Target, a LIM zinc-binding domain-containing protein from Tylenchina: MNFSSGPRRKICYLCKQPIDVMAPKVEIQRQTVHKECFRCCICDEHLLPGYCAMDDGLCQIDFLFNHFGPLWFCHKHMMLGSGEKLEMLKQKMRNAGVNIA

Starting binder, a nanobody (VHH): QVQLQESGGGLVQAGGSLRLSCTYSGQTSSIYVMGWFRQAPGKERETVATIFTRDGRTQYADAVKGRFTISRDNAKDTVYLEMNSLKPEDTAVYYCASVSLRGDRSGDPNWGQGTQVTVSS

Backbone model:
Amino acid sequence: MNFSSGPRRKICYLCKQPIDVMAPKVEIQRQTVHKECFRCCICDEHLLPGYCAMDDGLCQIDFLFNHFGPLWFCHKHMMLGSGEKLEMLKQKMRNAGVNIA
Amino acid sequence: QVQLQESGGGLVQAGGSLRLSCTYSGQTSSIYVMGWFRQAPGKERETVATIFTRDGRTQYADAVKGRFTISRDNAKDTVYLEMNSLKPEDTAVYYCASVSLRGDRSGDPNWGQGTQVTVSS
């Protein structure tokens, strides 16, 4: 007996792991993510589509992307300037043991 | 560019009320979120309340929840902060700010010049 395929599991864009069929998920920029993974990169508050934003000035900074992945900000932190967000993210990296010199 | 102008600050007794206003103008069609912030002497600026333009959803800092209300009158291009049950620790310069989106990316915020609120005991 040949079965063509079972249901395709979606892959979380943020953590790169399969999303269980029954797991809470969110659609953002036409990508699917675990609801649990969709968090502000500064404060880890859970995010909702339509109430968060990326930062135009920070989106091209490789060491941020390499450490945090895509940078999404909550309602509080999206209202900060790019420089202030950058310093907060650098401090978060230092607190997590990343040596920035 | 978005221009913001606050008004309505002043001196009030503890337990009293004030309403702050923030009029906005310029490139207002791309505004995504507006908010009120405050900074007391020697302290960092903190978020007080935010309001999203798409559906009017609001969020508040814990310290003001139940006492302050943010609202938006789209016809008057104005955001309000109704402040009730004021406490001496609410004393600060209050700033209005807006953030605009292009796509899913924010630019830097636009800030007003601030309005002083002083709550005497």

Residues are numbered sequentially along each chain, not by an antibody scheme. All structures here were computed, and the binding outcomes were judged from those models rather than measured.

The site had two main parts. One was the target's G50 to D56 stretch, where binder Y32 hydrogen-bonded to the backbone, CDR2 gathered around target Y51, and CDR3 residues D104 and S106 paired backbone to backbone with the target. The other ran from target H75 to E84 and included M78 and M79, a hydrophobic patch covered by binder Y32, V33, F37, F52, V99 and P109. Salt bridges joined binder R45 to target E84 and binder R105 to target D56.

Each mutant was built on, and compared with, the best design up to that point, called the parent sequence.

## Mutant 1: D55N

In the D55N variant, predicted recognition of the target was poorer than in the parent sequence. In CDR2, the asparagine hydrogen-bonded to and lay against target Y51 just as the aspartate had. Its neighbour R54, however, lost contact with target G50 and Y51, while binder R102 gained a salt bridge to target D56. The negative charge may have helped position the adjacent arginine.

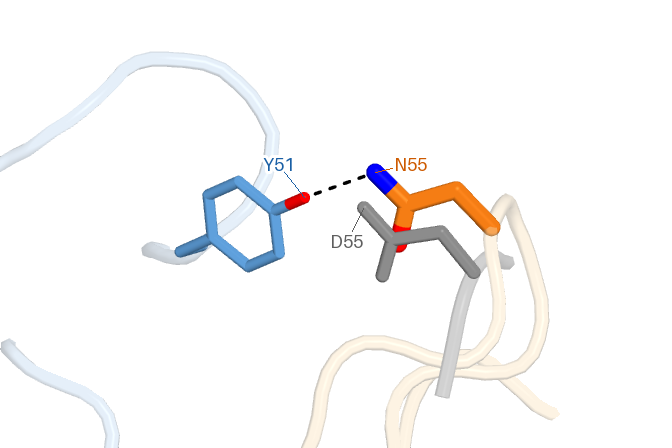
Binder D55N beside target Y51, with the old side chain in gray, the new one in orange and the target in blue. Each close-up shows one of several predicted models, with close polar atoms joined by dashes; the text follows the consensus of the predictions, so the two can differ.

## Mutant 2: F52L

The binder with F52L was a weaker predicted hit than the parent sequence. This CDR2 phenylalanine had touched target Y51, H75 and M78, linking both parts of the site, whereas leucine reached only Y51 and H75. Binder V99 picked up M78, but packing was lost between binder Y32 and target C52, and between binder D104 and target Q29. The broad aromatic ring probably filled this space better.

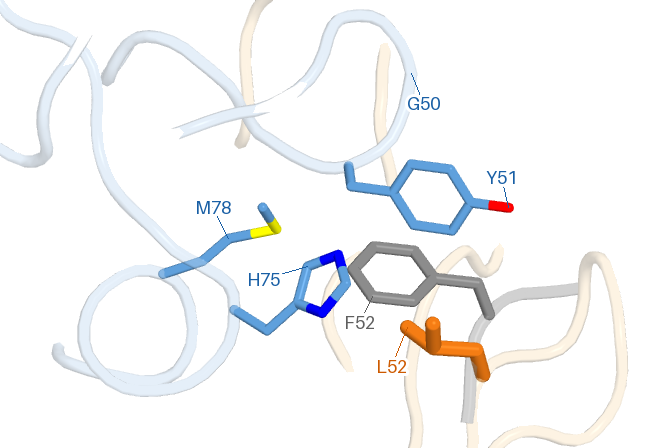
Binder F52L among target G50, Y51, H75 and M78.

## Mutant 3: A97Y

With A97Y, the complex was predicted to form much less readily. The alanine, at the base of CDR3, had only grazed target M79, and the mutant could not be placed reliably on the target. There was probably no room for a tyrosine ring in place of a methyl group.

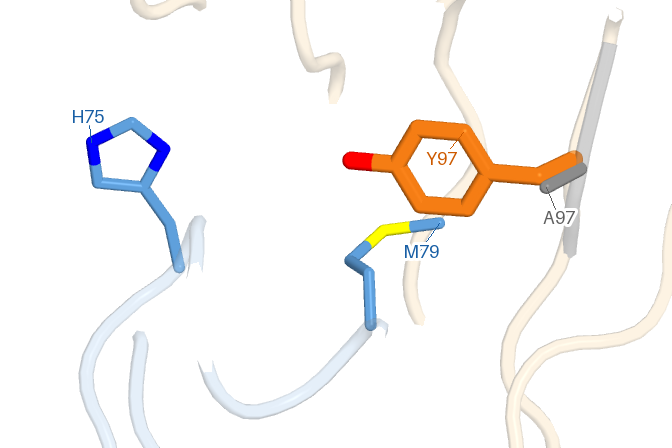
Binder A97Y, overlaid on the parent's pose, near target H75 and M79.

## Mutant 4: Q59L+S98D

In the Q59L+S98D variant, modelled recognition was far poorer than in the parent sequence. Q59 in CDR2 had rested against target H75 and hydrogen-bonded to it, while S98 in CDR3 had lain at the fringe of target M79. No dependable binding geometry emerged. Leucine cannot make that hydrogen bond, and aspartate would bring a charge near a hydrophobic patch, so either change could have been responsible.

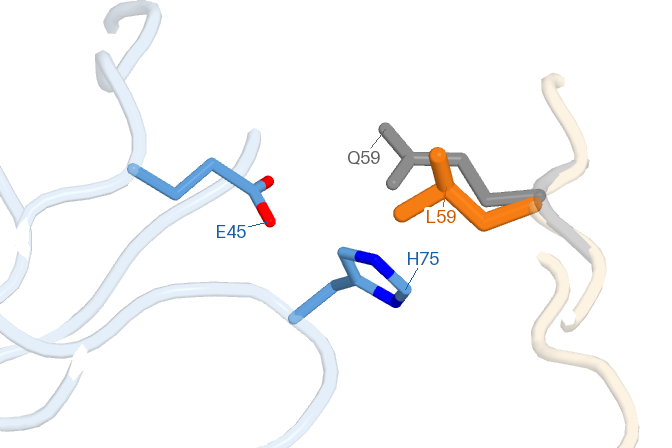
Binder Q59L, overlaid on the parent's pose, with target E45 and H75.

## Mutant 5: T58A

The binder with T58A was a stronger predicted hit than the parent sequence. Neither threonine nor alanine at this CDR2 position made a lasting contact with the target, and the only difference elsewhere was that binder R54 no longer leaned on target G50. The contacts did not explain the gain. T58A was carried forward.

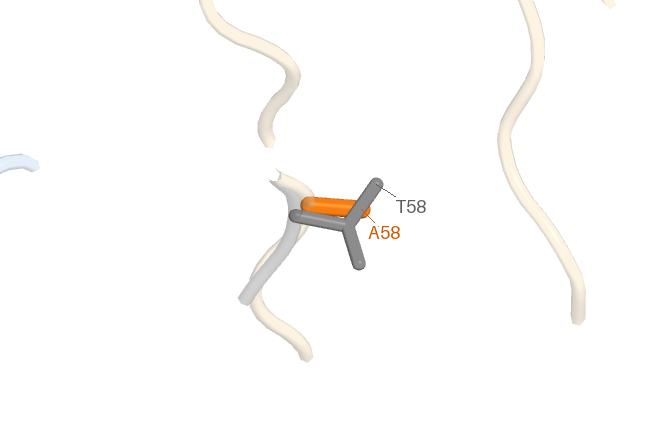
Binder T58A, with no target residue near enough to be drawn.

## Mutant 6: Y32I+S106N

After Y32I+S106N, the complex was expected to form much less readily. Y32 in CDR1 had hydrogen-bonded to the backbone of target G50, Y51 and C52, and S106 in CDR3 had paired with the backbone of target M54 and D56. The mutant had no convincing bound arrangement. Isoleucine lacks the tyrosine's ring and hydroxyl, and asparagine may have crowded the paired backbones, but the two effects could not be separated.

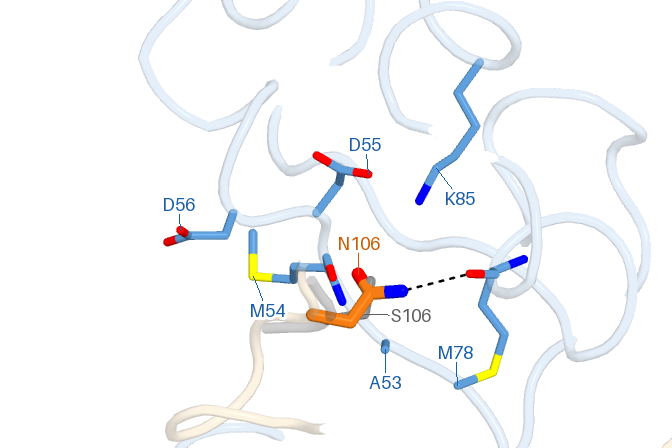
Binder S106N with target A53, M54, D55, D56, M78 and K85.

## Mutant 7: T50Q+P109H

In the T50Q+P109H variant, predicted recognition fell far below that of the parent sequence. T50 in CDR2 had hydrogen-bonded to target H75, and P109 in CDR3 had lain across target M79, L80 and G81. The mutant's position on the target was too uncertain to read new contacts. Glutamine may have been too long for the hydrogen bond, or losing the rigid proline may have loosened CDR3.

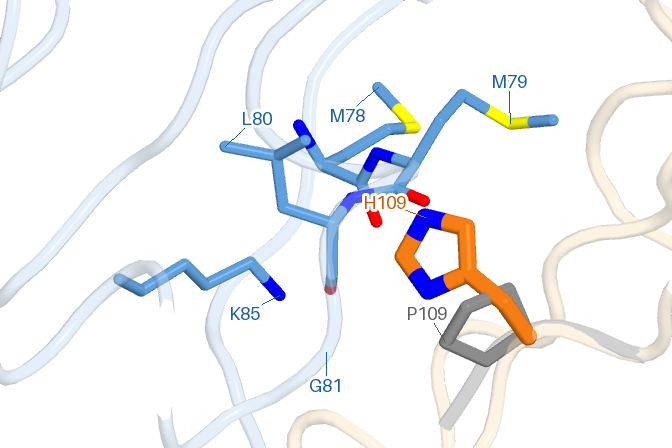
Binder P109H, overlaid on the parent's pose, beside target M78, M79, L80, G81 and K85.

## Mutant 8: V33L+R54K

The binder with V33L+R54K was a stronger computed hit than the parent sequence. In CDR1, leucine kept the valine's contacts with target M78 and M79 and extended to H75. In CDR2, where arginine had touched only target Y51, lysine also lay against target G50 and hydrogen-bonded to its backbone.

Fuller hydrophobic packing, the new hydrogen bond or both may have helped. They apparently outweighed two possible costs: binder Q59 lost its hydrogen bond to target H75, and binder D108 came close to the like-charged target D55. Both changes joined T58A in the parent sequence.

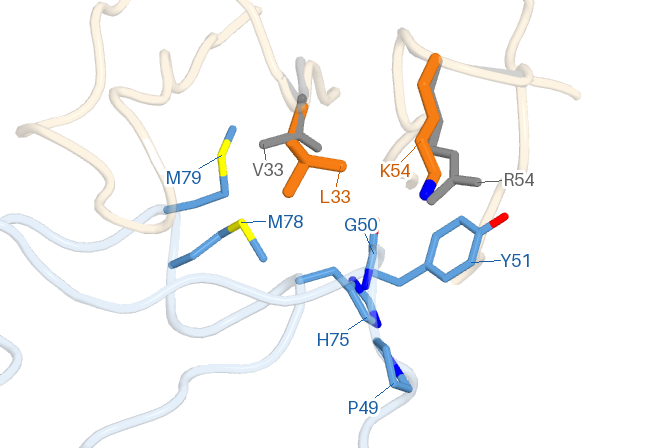
Binder V33L+R54K with target P49, G50, Y51, H75, M78 and M79.

## Mutant 9: Y32R+P109R

With Y32R+P109R, the modelled complex formed much less readily. R109 kept the proline's contacts with target M79 and L80, reached G81, hydrogen-bonded to the M79 backbone and made a salt bridge with E84. Binder L101 also gained contact with target A53. R32, however, had no stable hold on the target, binder K54 let go of target G50, and binder F52 left target M78. The gains in CDR3 seemingly could not offset the loosening of CDR1 and CDR2, though neither change was tested alone.

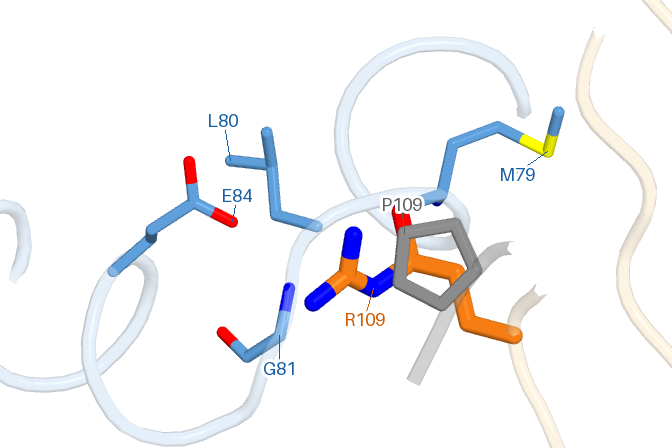
Binder P109R beside target M79, L80, G81 and E84.

## Mutant 10: Q59L+V99Y

In the Q59L+V99Y variant, computed recognition was much poorer than in the parent sequence. Binder Q59 had rested on target H75, and V99 in CDR3 on target M79. No trustworthy complex was obtained. Tyrosine may have been too bulky against the methionine, but Q59L was also present in mutant 4 and could have contributed to both losses.

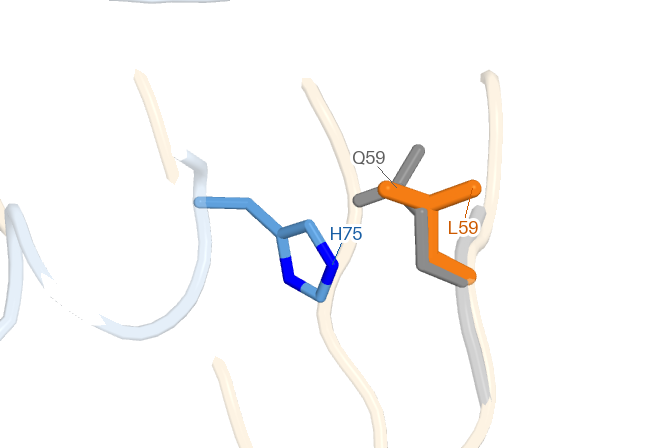
Binder Q59L, overlaid on the parent's pose, next to target H75.

## Mutant 11: D104L

The binder with D104L was a predicted hit comparable to the parent sequence. In CDR3, leucine traded the aspartate's hydrogen bond to target Q29 for packing against the same residue. Contact with target W72 and the main-chain hydrogen bond to target M54 both survived, and the charge appeared dispensable. The change was not kept.

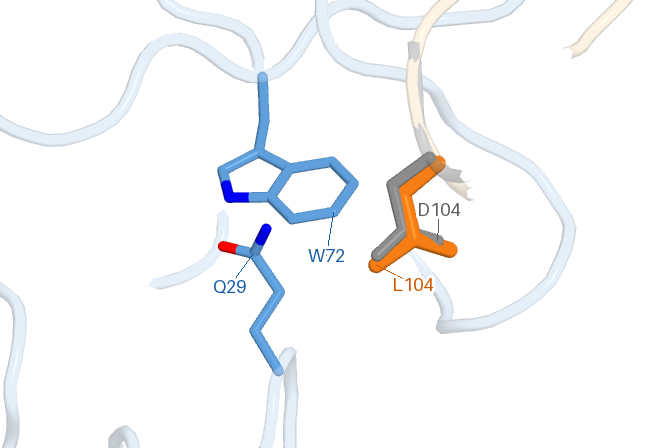
Binder D104L with target Q29 and W72.

## Mutant 12: S106R

After S106R, the complex was predicted to form far less readily. The serine had sat where CDR3 paired with the backbone of target M54 and D56, and the arginine mutant found no well-defined way to dock. Backbone pairing holds two chains close together, so a long, charged side chain probably could not be accommodated.

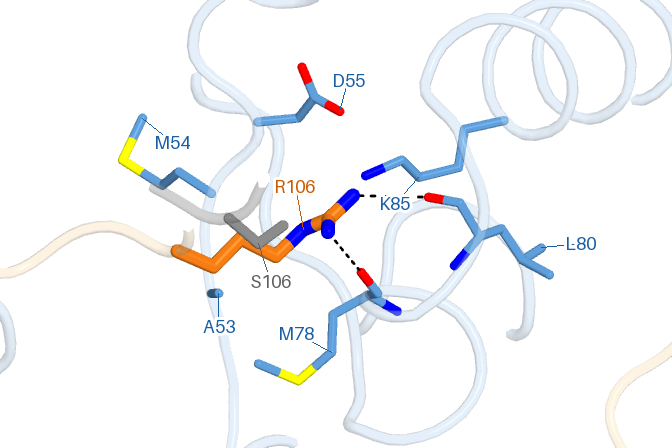
Binder S106R among target A53, M54, D55, M78, L80 and K85.

## Mutant 13: L33M+K54I

In the L33M+K54I variant, predicted recognition was far poorer than in the parent sequence. Methionine touched target H75, M78 and M79, as leucine had. Isoleucine lost the lysine's hydrogen bond to target G50 and only brushed G50 and Y51. Binder Y32 gained packing on those two residues, and binder Q59 regained its hydrogen bond to target H75. The contacts pointed to the shorter, nonpolar I54 as the likelier cause, although a cost from the flexible methionine was not excluded.

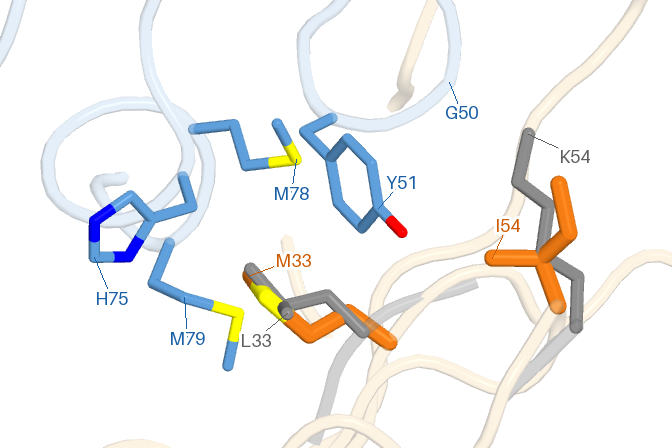
Binder L33M+K54I with target G50, Y51, H75, M78 and M79.

## Mutant 14: S98K

The binder with S98K was a much weaker predicted hit than the parent sequence. The serine had made only glancing contact with target M79, yet the lysine mutant could not be positioned with any certainty. Together with A97Y and the pair containing S98D, this suggested that the base of CDR3 needed small, uncharged residues, perhaps to preserve the loop's shape.

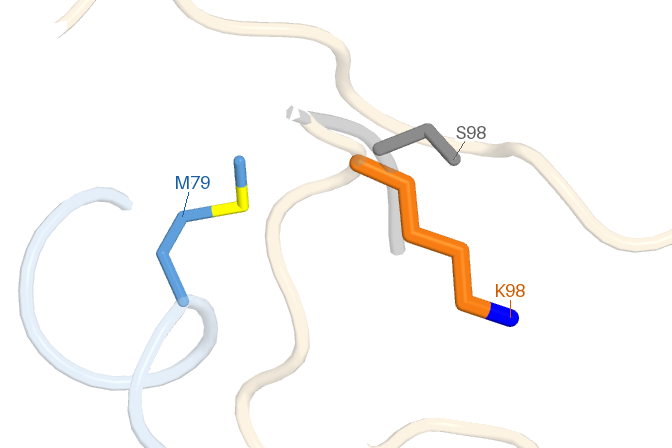
Binder S98K, overlaid on the parent's pose, near target M79.

## Mutant 15: Y32N

With Y32N, the complex was expected to form about as readily as with the parent sequence. Asparagine gave up the tyrosine's hydrogen bonds to the backbone of target G50, Y51 and C52 and scarcely reached target M78. Binder L101 gained contact with target A53, possibly in compensation. The tyrosine thus seemed less important than its contacts implied, and its absence alone was unlikely to explain mutants 6 and 9. The parent sequence retained Y32.

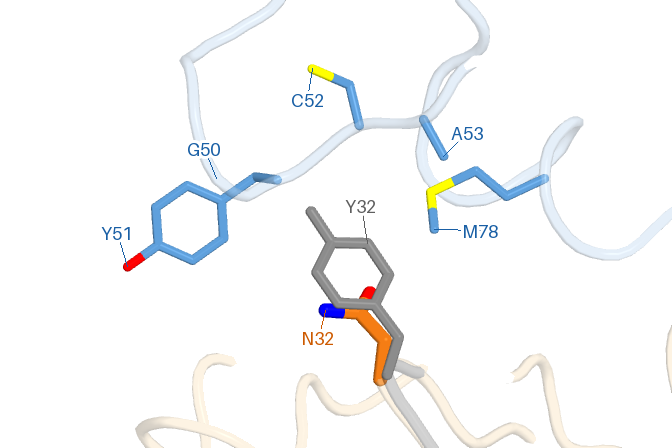
Binder Y32N with target G50, Y51, C52, A53 and M78.

## Mutant 16: Y32F+V99P

In the Y32F+V99P variant, modelled recognition was much poorer than in the parent sequence. Phenylalanine, lacking the hydroxyl, made none of the tyrosine's hydrogen bonds and merely skimmed target G50, while proline still touched target M79. As in mutant 9, binder F52 lost target M78 and binder K54 lost target G50. Since Y32N had been tolerated, distortion of CDR3 by proline was a plausible cause, but a poorly seated phenylalanine remained possible.

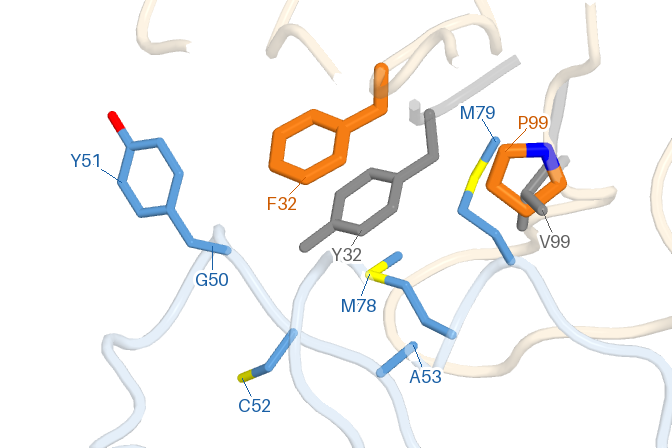
Binder Y32F+V99P with target G50, Y51, C52, A53, M78 and M79.

## Mutant 17: S106V

The binder with S106V was a stronger predicted hit than the parent sequence. Valine preserved the main-chain pairing with target M54 and D56, and exchanged the serine's side-chain hydrogen bond for packing against target A53 and M78. Binder V99 also reached target M78 and binder R105 reached target M54, while binder Y32 lost its bond to the target Y51 backbone. A compact hydrophobic side chain apparently suited a nonpolar space that serine underfilled and arginine overfilled. S106V was carried forward.

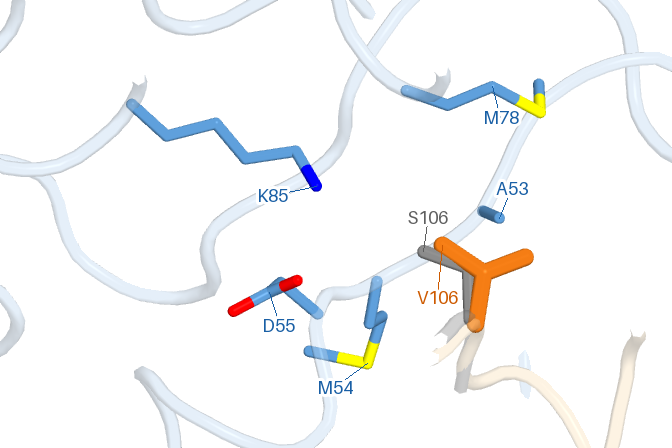
Binder S106V among target A53, M54, D55, M78 and K85.

## Mutant 18: D104Y

After D104Y, the complex was predicted to form about as readily as before. Tyrosine lost the aspartate's hydrogen bond to target Q29 but spread over target I28, Q29, M54 and W72, keeping the main-chain bond to M54. As with leucine, extra packing brought no clear benefit, suggesting that the backbone mattered more here than the side chain. The change was not kept.

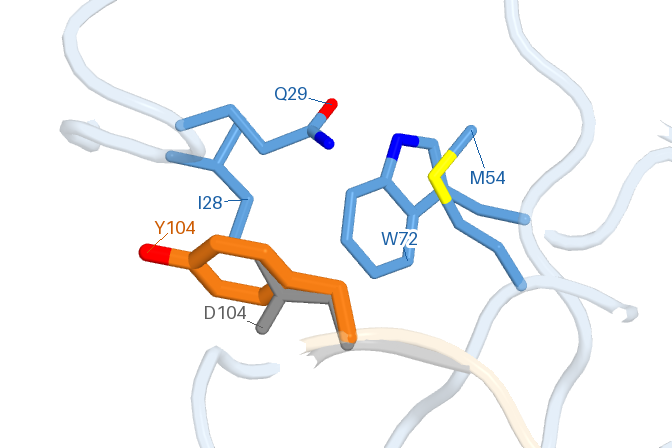
Binder D104Y against target I28, Q29, M54 and W72.

## The resulting design

The best design overall carried V33L+R54K+T58A+S106V. It was predicted to bind far better than the starting nanobody, and its interface was modelled with confidence.

Final sequence: QVQLQESGGGLVQAGGSLRLSCTYSGQTSSIYLMGWFRQAPGKERETVATIFTKDGRAQYADAVKGRFTISRDNAKDTVYLEMNSLKPEDTAVYYCASVSLRGDRVGDPNWGQGTQVTVSS

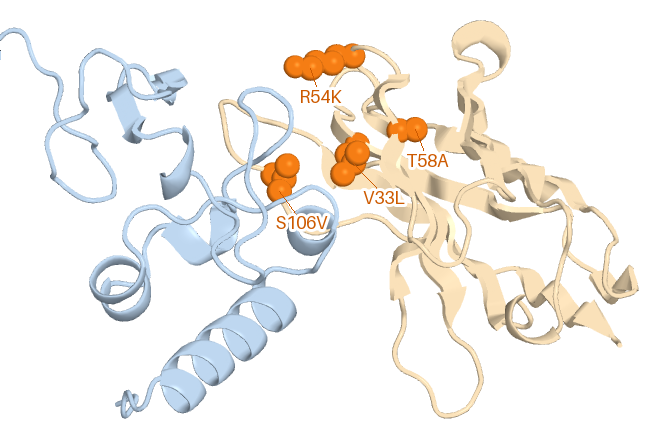
The whole final complex, with the target in pale blue, the binder in pale orange and the side chains that differ from the start as orange spheres.

## What this target wants from a binder

The predictions favored close hydrophobic cover of target H75, M78 and M79. In the best design this came from an aromatic ring at binder position 52, where leucine did worse, along with L33, F37, V99 and P109. They also favored CDR3 pairing with the backbone of target M54 and D56, with a compact nonpolar residue, valine, at binder position 106 to meet target A53 and M78.

Around target G50 and Y51, the favored binder residues were aspartate at 55 and lysine at 54, although the lysine's benefit was seen only together with L33. Alanine was preferred to threonine at binder position 58 for no evident reason. Salt bridges from binder R45 to target E84, and from binder R102 and R105 to target D56, were present but were not tested directly. Binder position 104 accepted leucine or tyrosine, and position 32 accepted asparagine, without clear gain or loss.

The predictions argued most clearly against bulky or charged replacements for small binder residues at 97, 98 and 106, even where the original hardly met the target. Changes at binder positions 50, 59, 99 and 109 were tried only in pairs, all of which fared badly, so they call for caution without being ruled out individually.